# Antibody Fv design against Maturin

The target was Maturin from Danio rerio.

Target sequence (residues cited without a prefix): MEFKELVDAAEKWCTGNPFDLIFAEDVDERRLDFYAEPGISFYVLCPDNLTGGTDNFHVWSESEDCLPFLQLAQDYISSCGKKTLLEVLDKVFRSFRPLLGLPDIDDDTFDQYHADVEEEPEPDHQQMGVSQQ

Starting Fv (heavy chain H: and light chain L:, each numbered sequentially): VH: EVQLVQSGAEVKKPGESLKISCKGSGYSFTRVLIGWVRQMPGKGLEWMGIIFLSNSQTRYSPSFQGQVTISADKSITTAYLQWSSLKASDTAMYYCARDQYEGNGWIADLWGQGTLVTVSS VL: DIVMTQTPLSSPVTLGQPASISCRSSQSLQSTLGTNYLSWLQQRPGQPPRLLIYEASKRYSGVPDRFSGSGAGTDFTLKISRVEAEDVGVYYCMQDFKFLRTFGGGTKVEIK

Predicted complex (target, then binder):
């Protein structure tokens, strides 16, 4: 799938957030960078389609403080099934809630912030049995 | 050599426009912010605003919102600070600072030499 | 805005003696994970600011070990163990908790 379609989806998802979020893309590395106050930083490497041989998204941070908050997204990426960028972001930001000043927002309320965001384009592989994930 | 080089001192009259520059060299400009800081004569430091060079997004401190424009040309690694109509109270030293992610946060670890702006009749 | 209050305003010091500068913030600069987003800057006469300390206690590259930072939450201290002639200038605390920084009022260090 086109990296620009992923960028557009992430941009729309970010405008639905209740917190001040900085988002930037690197087209050459197919990387999305995310920043929030105070000192929150992580990135997502987005897979190529079928021809790239890339299995899945990769999420990481240069901050040792941020790394534990990426675990839920890393578990999702490692699980069986189709992976989507918006679900990766949901897992990350759901875990960051305490740092973002949203510790009392429950899962249902958090889900509502992005309820009207269009589904991101699917990877070219739609069948679970043949997709790398 | 890693540095921020600012444009030279300016002497202006009230009502004139001005655009000063801050050019980075000697380092990669990935994931870098440029901040602008005012120091009025004999006074402390005031953070005016920032620009994210990768996407040109800006944030302004409340006192400076609507008073100045921060912009960038990432092709030449340069940030700008601009007034449409200068006031005598704009007389100050203006610094740019590189804000870079280090450890667990953003730090302003590289500072330009400063640009003195004098606004008088 | 996060208000930064710095004391003293002036610190005349005998060469070779210690100096201590205090900074207090109007809200905690400590994240849930314990990181303190506080920097110390030095501004020598006629020069731009220079980063000394970040994350309250981490010395920036090239900064002499006579400079040390401590504190957490809302109360922070910069210490110079033995003041040298080149340490004359104004020292500022600065909060890094927000992208839009705010500064303390400054402390002038000078040799008596």
């Amino acid at each position: 799938m086109e990296f620009k379609e992923l960028v557009d989806a992430a941009e729309k998802w970010c405008t639905g957030n209740p917190f001040d979020l900085i988002f930037a893309e690197d087209v050459d590395e197919r990387r999305l960078d995310f920043y929030a106050e105070p000192g929150i930083s992580f990135y997502v490497l987005c897979p190529d389609n079928l021809t790239g041989g890339t299995d899945n998204f990769h999420v990481w941070s240069e901050s040792e403080d941020c790394l534990p908050f990426l675990q839920l997204a890393q578990d999702y990426i490692s699980s069986c099934g189709k992976k989507t960028l918006l679900e990766v972001l949901d897992k990350v930001f759901r875990s960051f809630r305490p740092l973002l000043g949203l510790p009392d927002i429950d899962d249902d309320t958090f889900d509502q912030y992005h309820a009207d965001v269009e589904e991101e384009p699917e990877p070219d592989h739609q069948q679970m049995g043949v997709s790398q994930q | 050599e890693v540095q921020l080089v600012q444009s030279g001192a300016e002497v202006k009259k009230p009502g004139e426009s001005l655009k000063i520059s801050c050019k980075g060299s000697g380092y990669s400009f990935t994931r870098v912010l440029i901040g602008w800081v005012r120091q009025m004569p004999g006074k402390g430091l005031e953070w005016m605003g920032i620009i994210f060079l990768s996407n040109s997004q800006t944030r302004y401190s409340p006192s400076f919102q609507g008073q100045v424009t921060i912009s960038a040309d990432k092709s030449i690694t340069t940030a700008y600070l601009q007034w449409s109509s200068l006031k005598a109270s704009d007389t100050a030293m203006y610094y740019c600072a590189r804000d870079q992610y280090e450890g667990n946060g953003w730090i302003a670890d590289l500072w330009g030499q400063g640009t003195l702006v004098t606004v008088s009749s | 805005d996060i208000v930064m209050t710095q004391t003293p305003l002036s610190s005349p010091v005998t060469l070779g003696q210690p100096a201590s500068i205090s900074c207090r913030s109007s809200q905690s600069l400590q994240s849930t994970l314990g990181t303190n987003y506080l920097s110390w800057l030095q501004q020598r006469p006629g020069q731009p600011p220079r980063l000394l300390i970040y994350e309250a206690s981490k010395r920036y590259s090239g900064v002499p070990d006579r400079f040390s930072g401590s504190g957490a939450g809302t109360d922070f201290t910069l210490k110079i163990s033995r003041v040298e002639a080149e340490d004359v200038g104004v020292y500022y605390c600065m909060q890094d908790f927000k992208f839009l920084r705010t500064f303390g009022g400054g402390t002038k260090v000078e040799i008596k």

All structures and binding outcomes here were computed, and none was checked by experiment.

## Trial 1

H:R31I, H:G103S, H:W106M and L:L33K were together predicted to be severely damaging. The variant could not be placed reliably on the target, so its contacts were unknown. Originally, H:R31 formed a salt bridge with D33, H:W106 lay against Y35, and L:L33 touched D65, F69 and L99. Removing the bridge and putting lysine beside hydrophobic residues were both plausible costs.

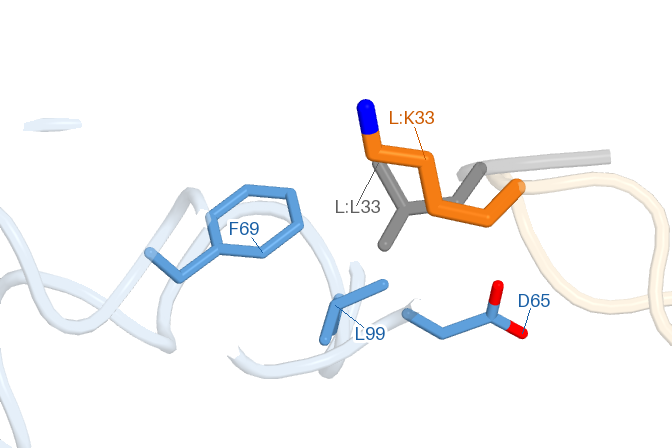
L:L33K beside target D65, F69 and L99, with the old side chain gray, the new one orange and target residues blue. In every panel, a dashed line is a polar contact in that particular model; a bond that most other predictions lack is treated as absent in the text.

## Trial 2

With H:S54G, H:Y101F, H:W106F and L:T32V, computed binding went down. Both new phenylalanines rested on Y35, and L:V32 met L99. Lacking a hydroxyl, however, H:F101 lost the tyrosine's hydrogen bond to the G39 backbone, which may have outweighed the added packing.

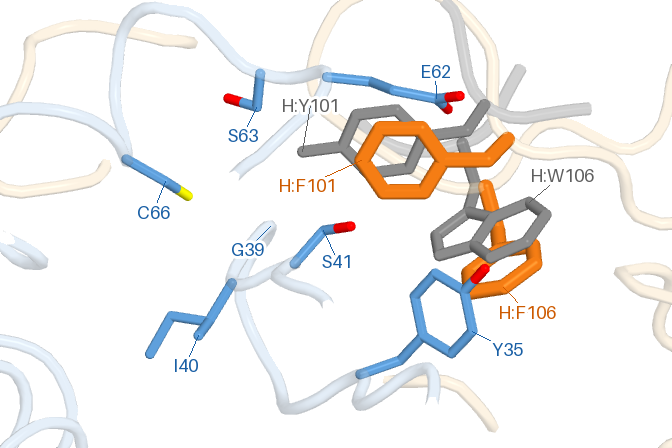
H:Y101F and H:W106F with target Y35, G39, S41 and S63.

## Trial 3

H:R31L, L:T32W and L:L33F sent computed binding sharply down. The tryptophan reached P38, I40, F69, L99 and L100, but L:F33 lacked the leucine's contact with L99, and H:L31 could not pair with the charge of D33. Hydrogen bonds from H:N104 to S63 and L:T35 to D65 also disappeared, suggesting that the added bulk disturbed polar neighbors.

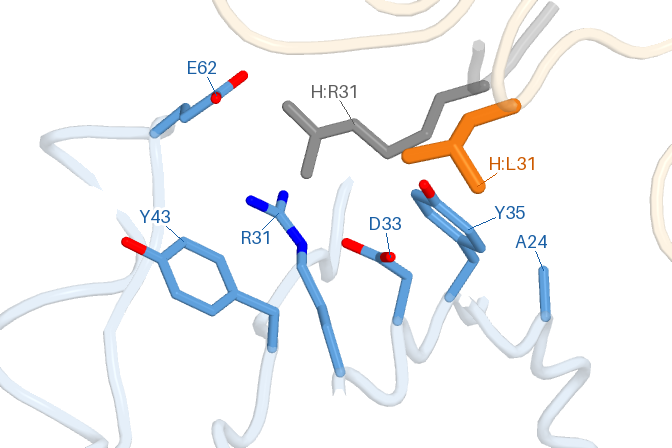
H:R31L near target R31, D33 and Y35.

## Trial 4

The combination of H:R31H, H:F52W, H:N104H and L:F97N was predicted to be very damaging. H:H31 made hydrogen bonds to target R31 and D33 in place of the salt bridge, while L:N97 gave up most of the ring's packing against P38. The wider reach of H:W52, across I22, A24 and Y35, apparently could not compensate.

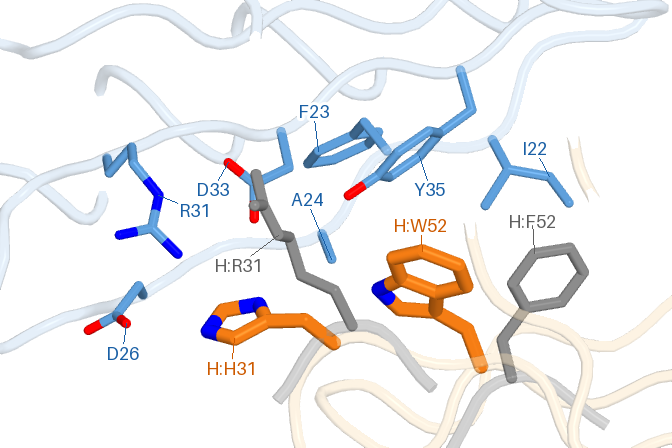
H:R31H and H:F52W with target I22, D26, R31 and D33.

## Trial 5

H:Y101K and L:S31W were predicted to be advantageous, and both entered the baseline. Where serine had only grazed the target, L:W31 in CDR-L1 lay against P38, G39, I40 and L99, a nonpolar patch suited to a broad ring. H:K101 kept only the S41 contact, and H:R31 lost its bridge to D33. The contacts pointed to tryptophan as the source of the gain, though neither replacement was tested alone.

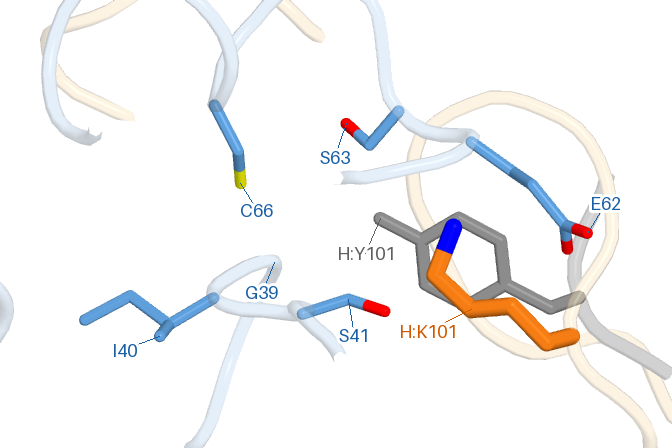
H:Y101K beside target G39, S41 and S63.

## Trial 6

Computed binding went down after H:K101Y, H:N104G and L:K98Q. Tyrosine recovered its bond to G39, but glycine lost the asparagine's hydrogen bonds along S63, E64 and D65. Neutral L:Q98 still touched E37 without the salt bridge. Any of these replacements could have contributed.

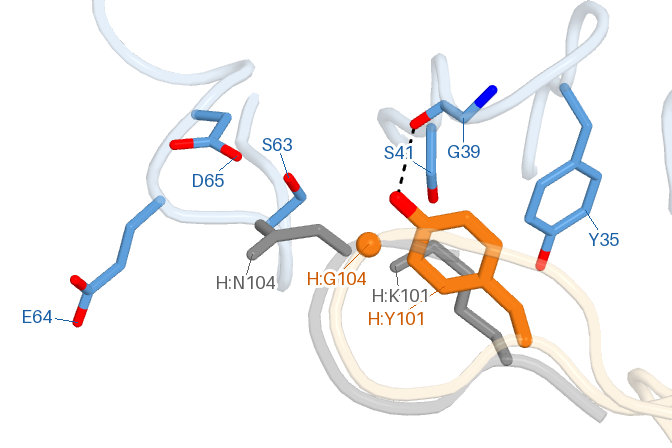
H:K101Y and H:N104G with target G39, S63, E64 and D65.

## Trial 7

With H:F52V, H:W106F and L:Y37F, computed binding went up, and this variant became the baseline. H:V52 retained A24 while releasing I22 and Y35. H:F106 still met Y35, and L:F37 still covered P38 and G39. Meanwhile H:S54 and H:Q57 gained hydrogen bonds to the backbones of E25 and F23, respectively, so smaller side chains may have let CDR-H2 settle against that strand.

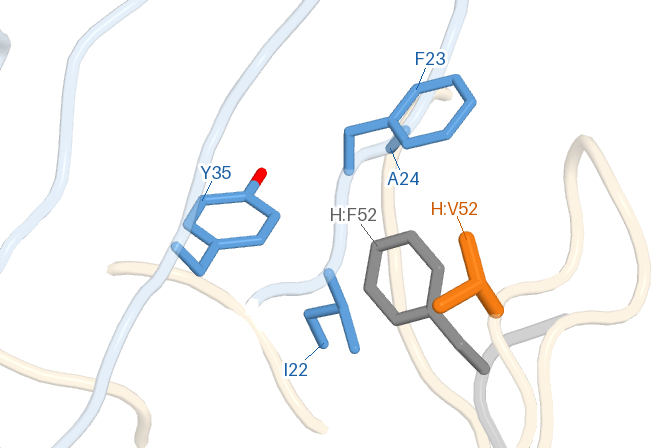
H:F52V near target I22, F23, A24 and Y35.

## Trial 8

H:L33F, H:L53M, H:E102P and L:T32V were predicted to be advantageous and were all carried forward. H:F33 pressed against I22 and Y35, which leucine had scarcely reached, and H:K101 gained a hydrogen bond to the G39 backbone. The other replacements made little or no target contact. Better hydrophobic filling was a likely explanation, although proline might also have helped by stiffening CDR-H3.

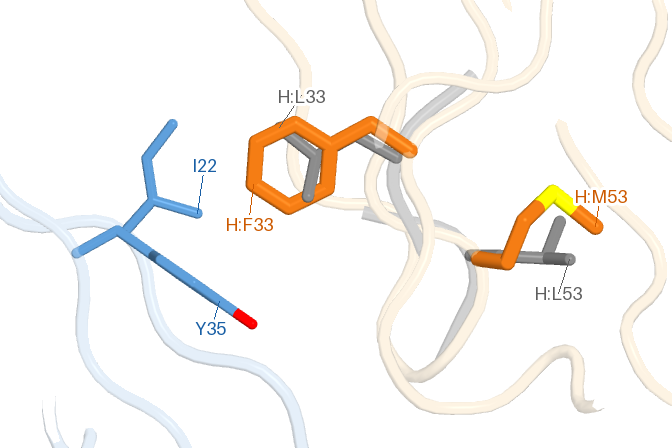
H:L33F and H:L53M with target I22 and Y35.

## Trial 9

H:S54G, H:K101Y and L:W31S took computed binding far below the baseline. Of the patch the tryptophan had covered, L:S31 kept only P38, while H:G54 lost the hydrogen bond to E25. Tyrosine still bonded to S41 but not to G39. Uncovering I40 and L99 probably accounted for part of the drop.

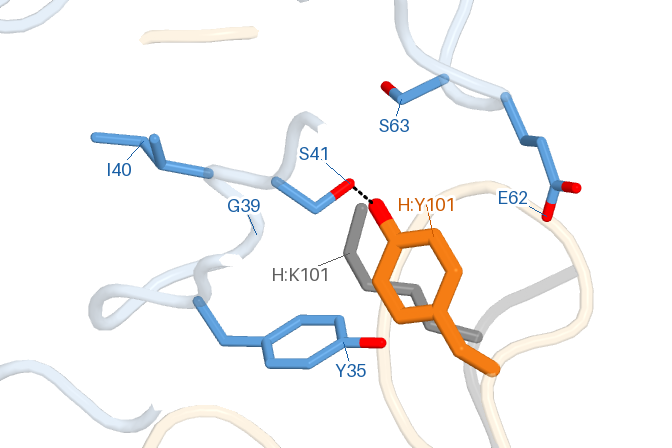
H:K101Y beside target Y35, G39 and S41.

## Trial 10

H:R31L, H:K101Y and L:F97I were predicted to be highly damaging. In the baseline, H:R31 formed salt bridges with D26 and E29, whereas leucine offered only packing against A24 and D33. H:Y101 kept the bond to G39 but not the one to S41, and L:I97 stayed on P38. Losing a positive charge among acidic residues seemed the clearest cost.

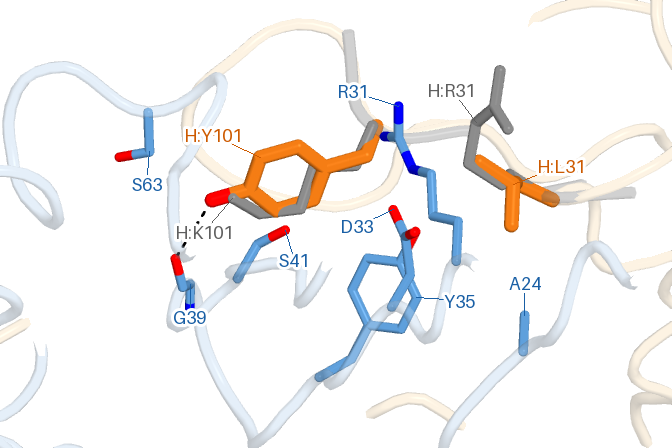
H:K101Y and H:R31L with target A24, D33, G39 and S41.

## Trial 11

H:N104P and L:L33F were predicted to be tolerated, scarcely changing computed binding, and were not adopted. L:F33 preserved the leucine's contacts with D65, F69 and L99. Proline abandoned the hydrogen bonds along S63 to D65, which suggested that they were dispensable here or offset elsewhere, perhaps by the regained bridge between H:R31 and D33.

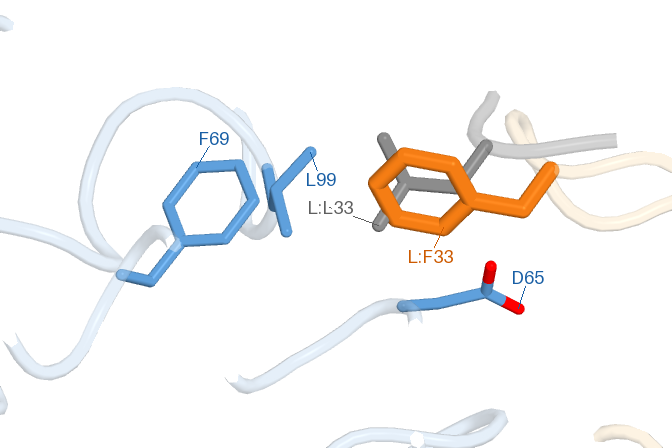
L:L33F against target D65, F69 and L99.

## Trial 12

Computed binding went down steeply with H:V52F, H:K101Y, L:W31S and L:F97M. H:F52 regained I22 and Y35, and L:M97 stayed on P38. However, L:S31 made no stable contact, and H:Y101 lacked the lysine's bond to S41. As in trial 9, the vacated tryptophan patch was a likely contributor.

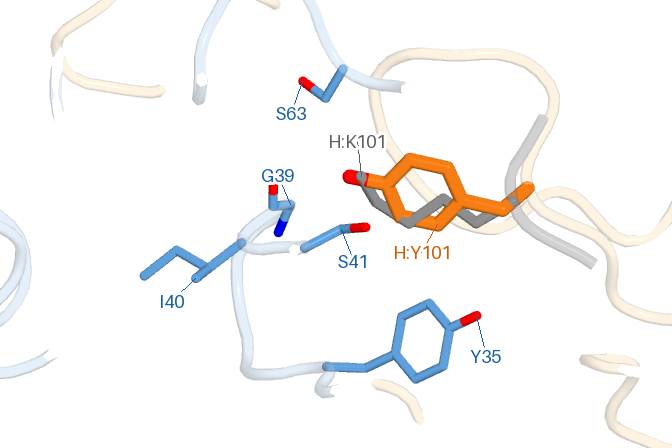
H:K101Y near target Y35, G39, S41 and S63.

## Trial 13

L:L33N, L:F97V and L:F99H were predicted to be damaging. L:N33 gained a hydrogen bond to D65 but left F69 and L99. L:H99 kept its backbone bond to E37 while losing I22, Y35 and A36, and L:V97 still touched P38. Polar side chains appeared to be poor substitutes at these largely hydrophobic sites.

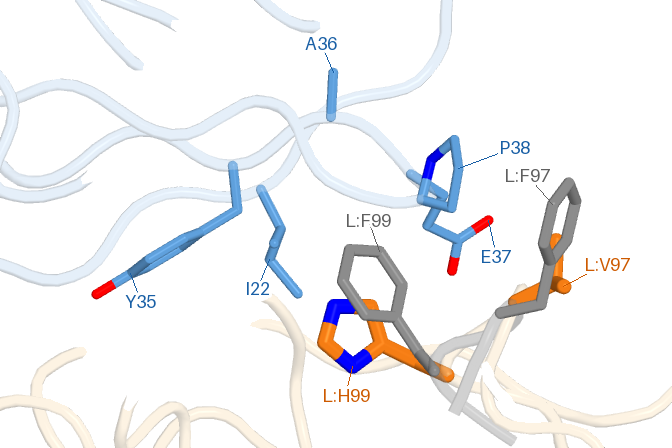
L:F99H and L:F97V with target I22, Y35, E37 and P38.

## Trial 14

After H:Q57F, H:K101Y, H:N104P and L:D96S, computed binding went down by a wide margin. H:F57 could not supply glutamine's hydrogen bond to the F23 backbone. Tyrosine reached E62 and S63 instead of G39, proline had no lasting contact, and L:S96 remained peripheral. Since H:N104P had been tolerated in trial 11, the other replacements or their combination were more likely responsible.

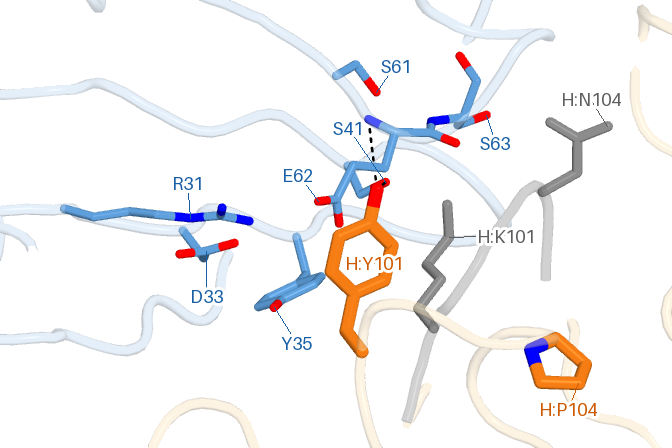
H:K101Y and H:N104P with target Y35, S41, E62 and S63.

## Trial 15

H:T30V, H:P102Y and L:F99T were predicted to be damaging. Valine lacked the hydroxyl that had bonded to D26, and H:Y102 found no stable partner. L:T99 hydrogen-bonded to E37 but no longer covered I22, Y35 and A36, again suggesting that the phenyl ring mattered. H:K101 also lost its hold on Y35 and G39.

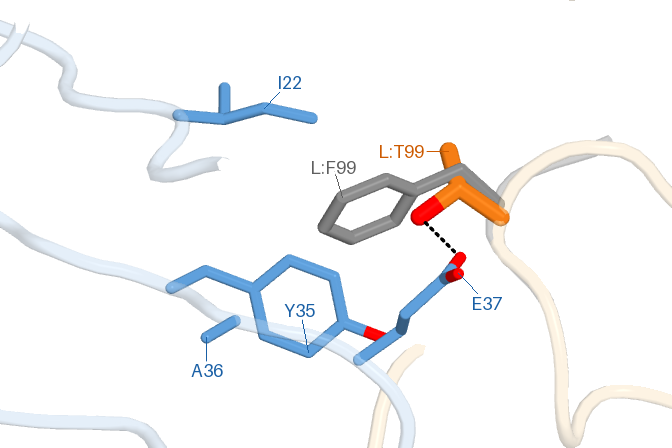
L:F99T beside target I22, Y35, A36 and E37.

## Trial 16

H:T30Y and L:K98R left computed binding about level, and the baseline was retained. Arginine preserved the salt bridge to E37, consistent with charge mattering more than shape there. Tyrosine exchanged the hydrogen bond to D26 for packing across E25 and D26, possibly an even trade.

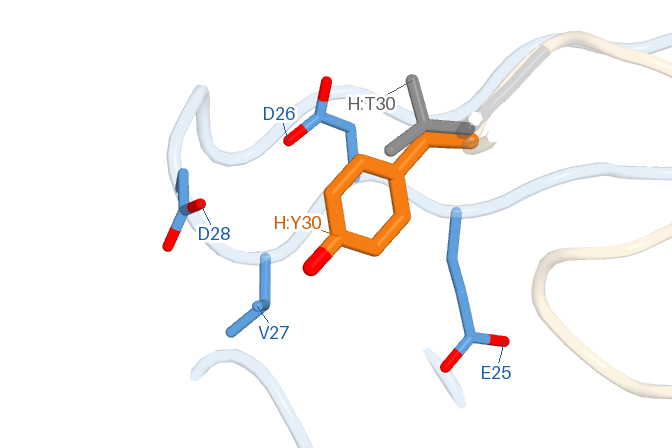
H:T30Y near target E25 and D26.

## Trial 17

With H:Q57Y, L:F37Y, L:F97M and L:K98Q, computed binding went down. H:Y57 left F23 for I22 and the C-terminal residues G129, V130, S131 and Q133, while L:Q98 lost the salt bridge to E37. L:Y37 and L:M97 kept the existing packing. The new tail contacts apparently did not repay the lost backbone bond and charge pair.

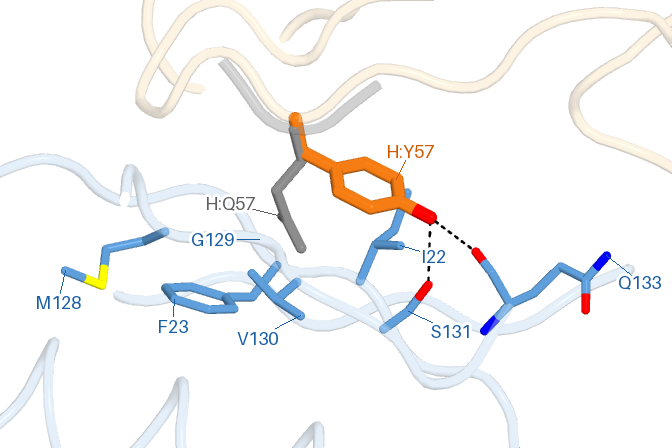
H:Q57Y with target I22, F23, V130, S131 and Q133.

## Final design

The best design was the baseline from trial 8, with computed binding far above the start. It carried H:L33F, H:F52V, H:L53M, H:Y101K, H:E102P, H:W106F, L:S31W, L:T32V and L:Y37F.

Final sequence: VH: EVQLVQSGAEVKKPGESLKISCKGSGYSFTRVFIGWVRQMPGKGLEWMGIIVMSNSQTRYSPSFQGQVTISADKSITTAYLQWSSLKASDTAMYYCARDQKPGNGFIADLWGQGTLVTVSS VL: DIVMTQTPLSSPVTLGQPASISCRSSQSLQWVLGTNFLSWLQQRPGQPPRLLIYEASKRYSGVPDRFSGSGAGTDFTLKISRVEAEDVGVYYCMQDFKFLRTFGGGTKVEIK

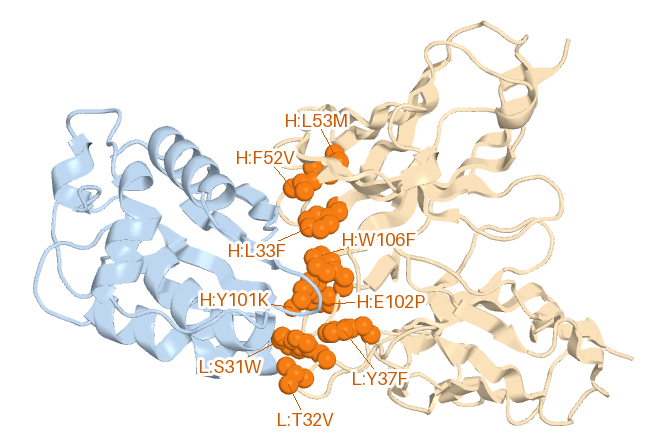
The final complex, with the target pale blue, the binder pale orange and side chains that differ from the start as orange spheres.

## What the predictions favored

Replacements always came in groups, so preferences at single positions remained inferences. The predictions favored hydrophobic cover at two sites: L:W31 and L:L33 over P38, I40, F69 and L99, and H:F33, H:F106 and L:F99 around I22 and Y35. L:F37 and L:F97 added packing against P38.

Around these sites, they favored positive charge at H:R31 near D26, E29 and D33, and lysine or arginine at L:98 facing E37. Compact H:V52 accompanied hydrogen bonds from H:S54 and H:Q57 to the target backbone, while H:K101 bonded to G39 and S41.

The predictions argued against neutralizing H:R31 or L:K98, shrinking L:W31, making L:L33 or L:F99 polar, and putting aromatic rings at H:57. Every variant that restored H:Y101 also had lower computed binding, although each carried other replacements.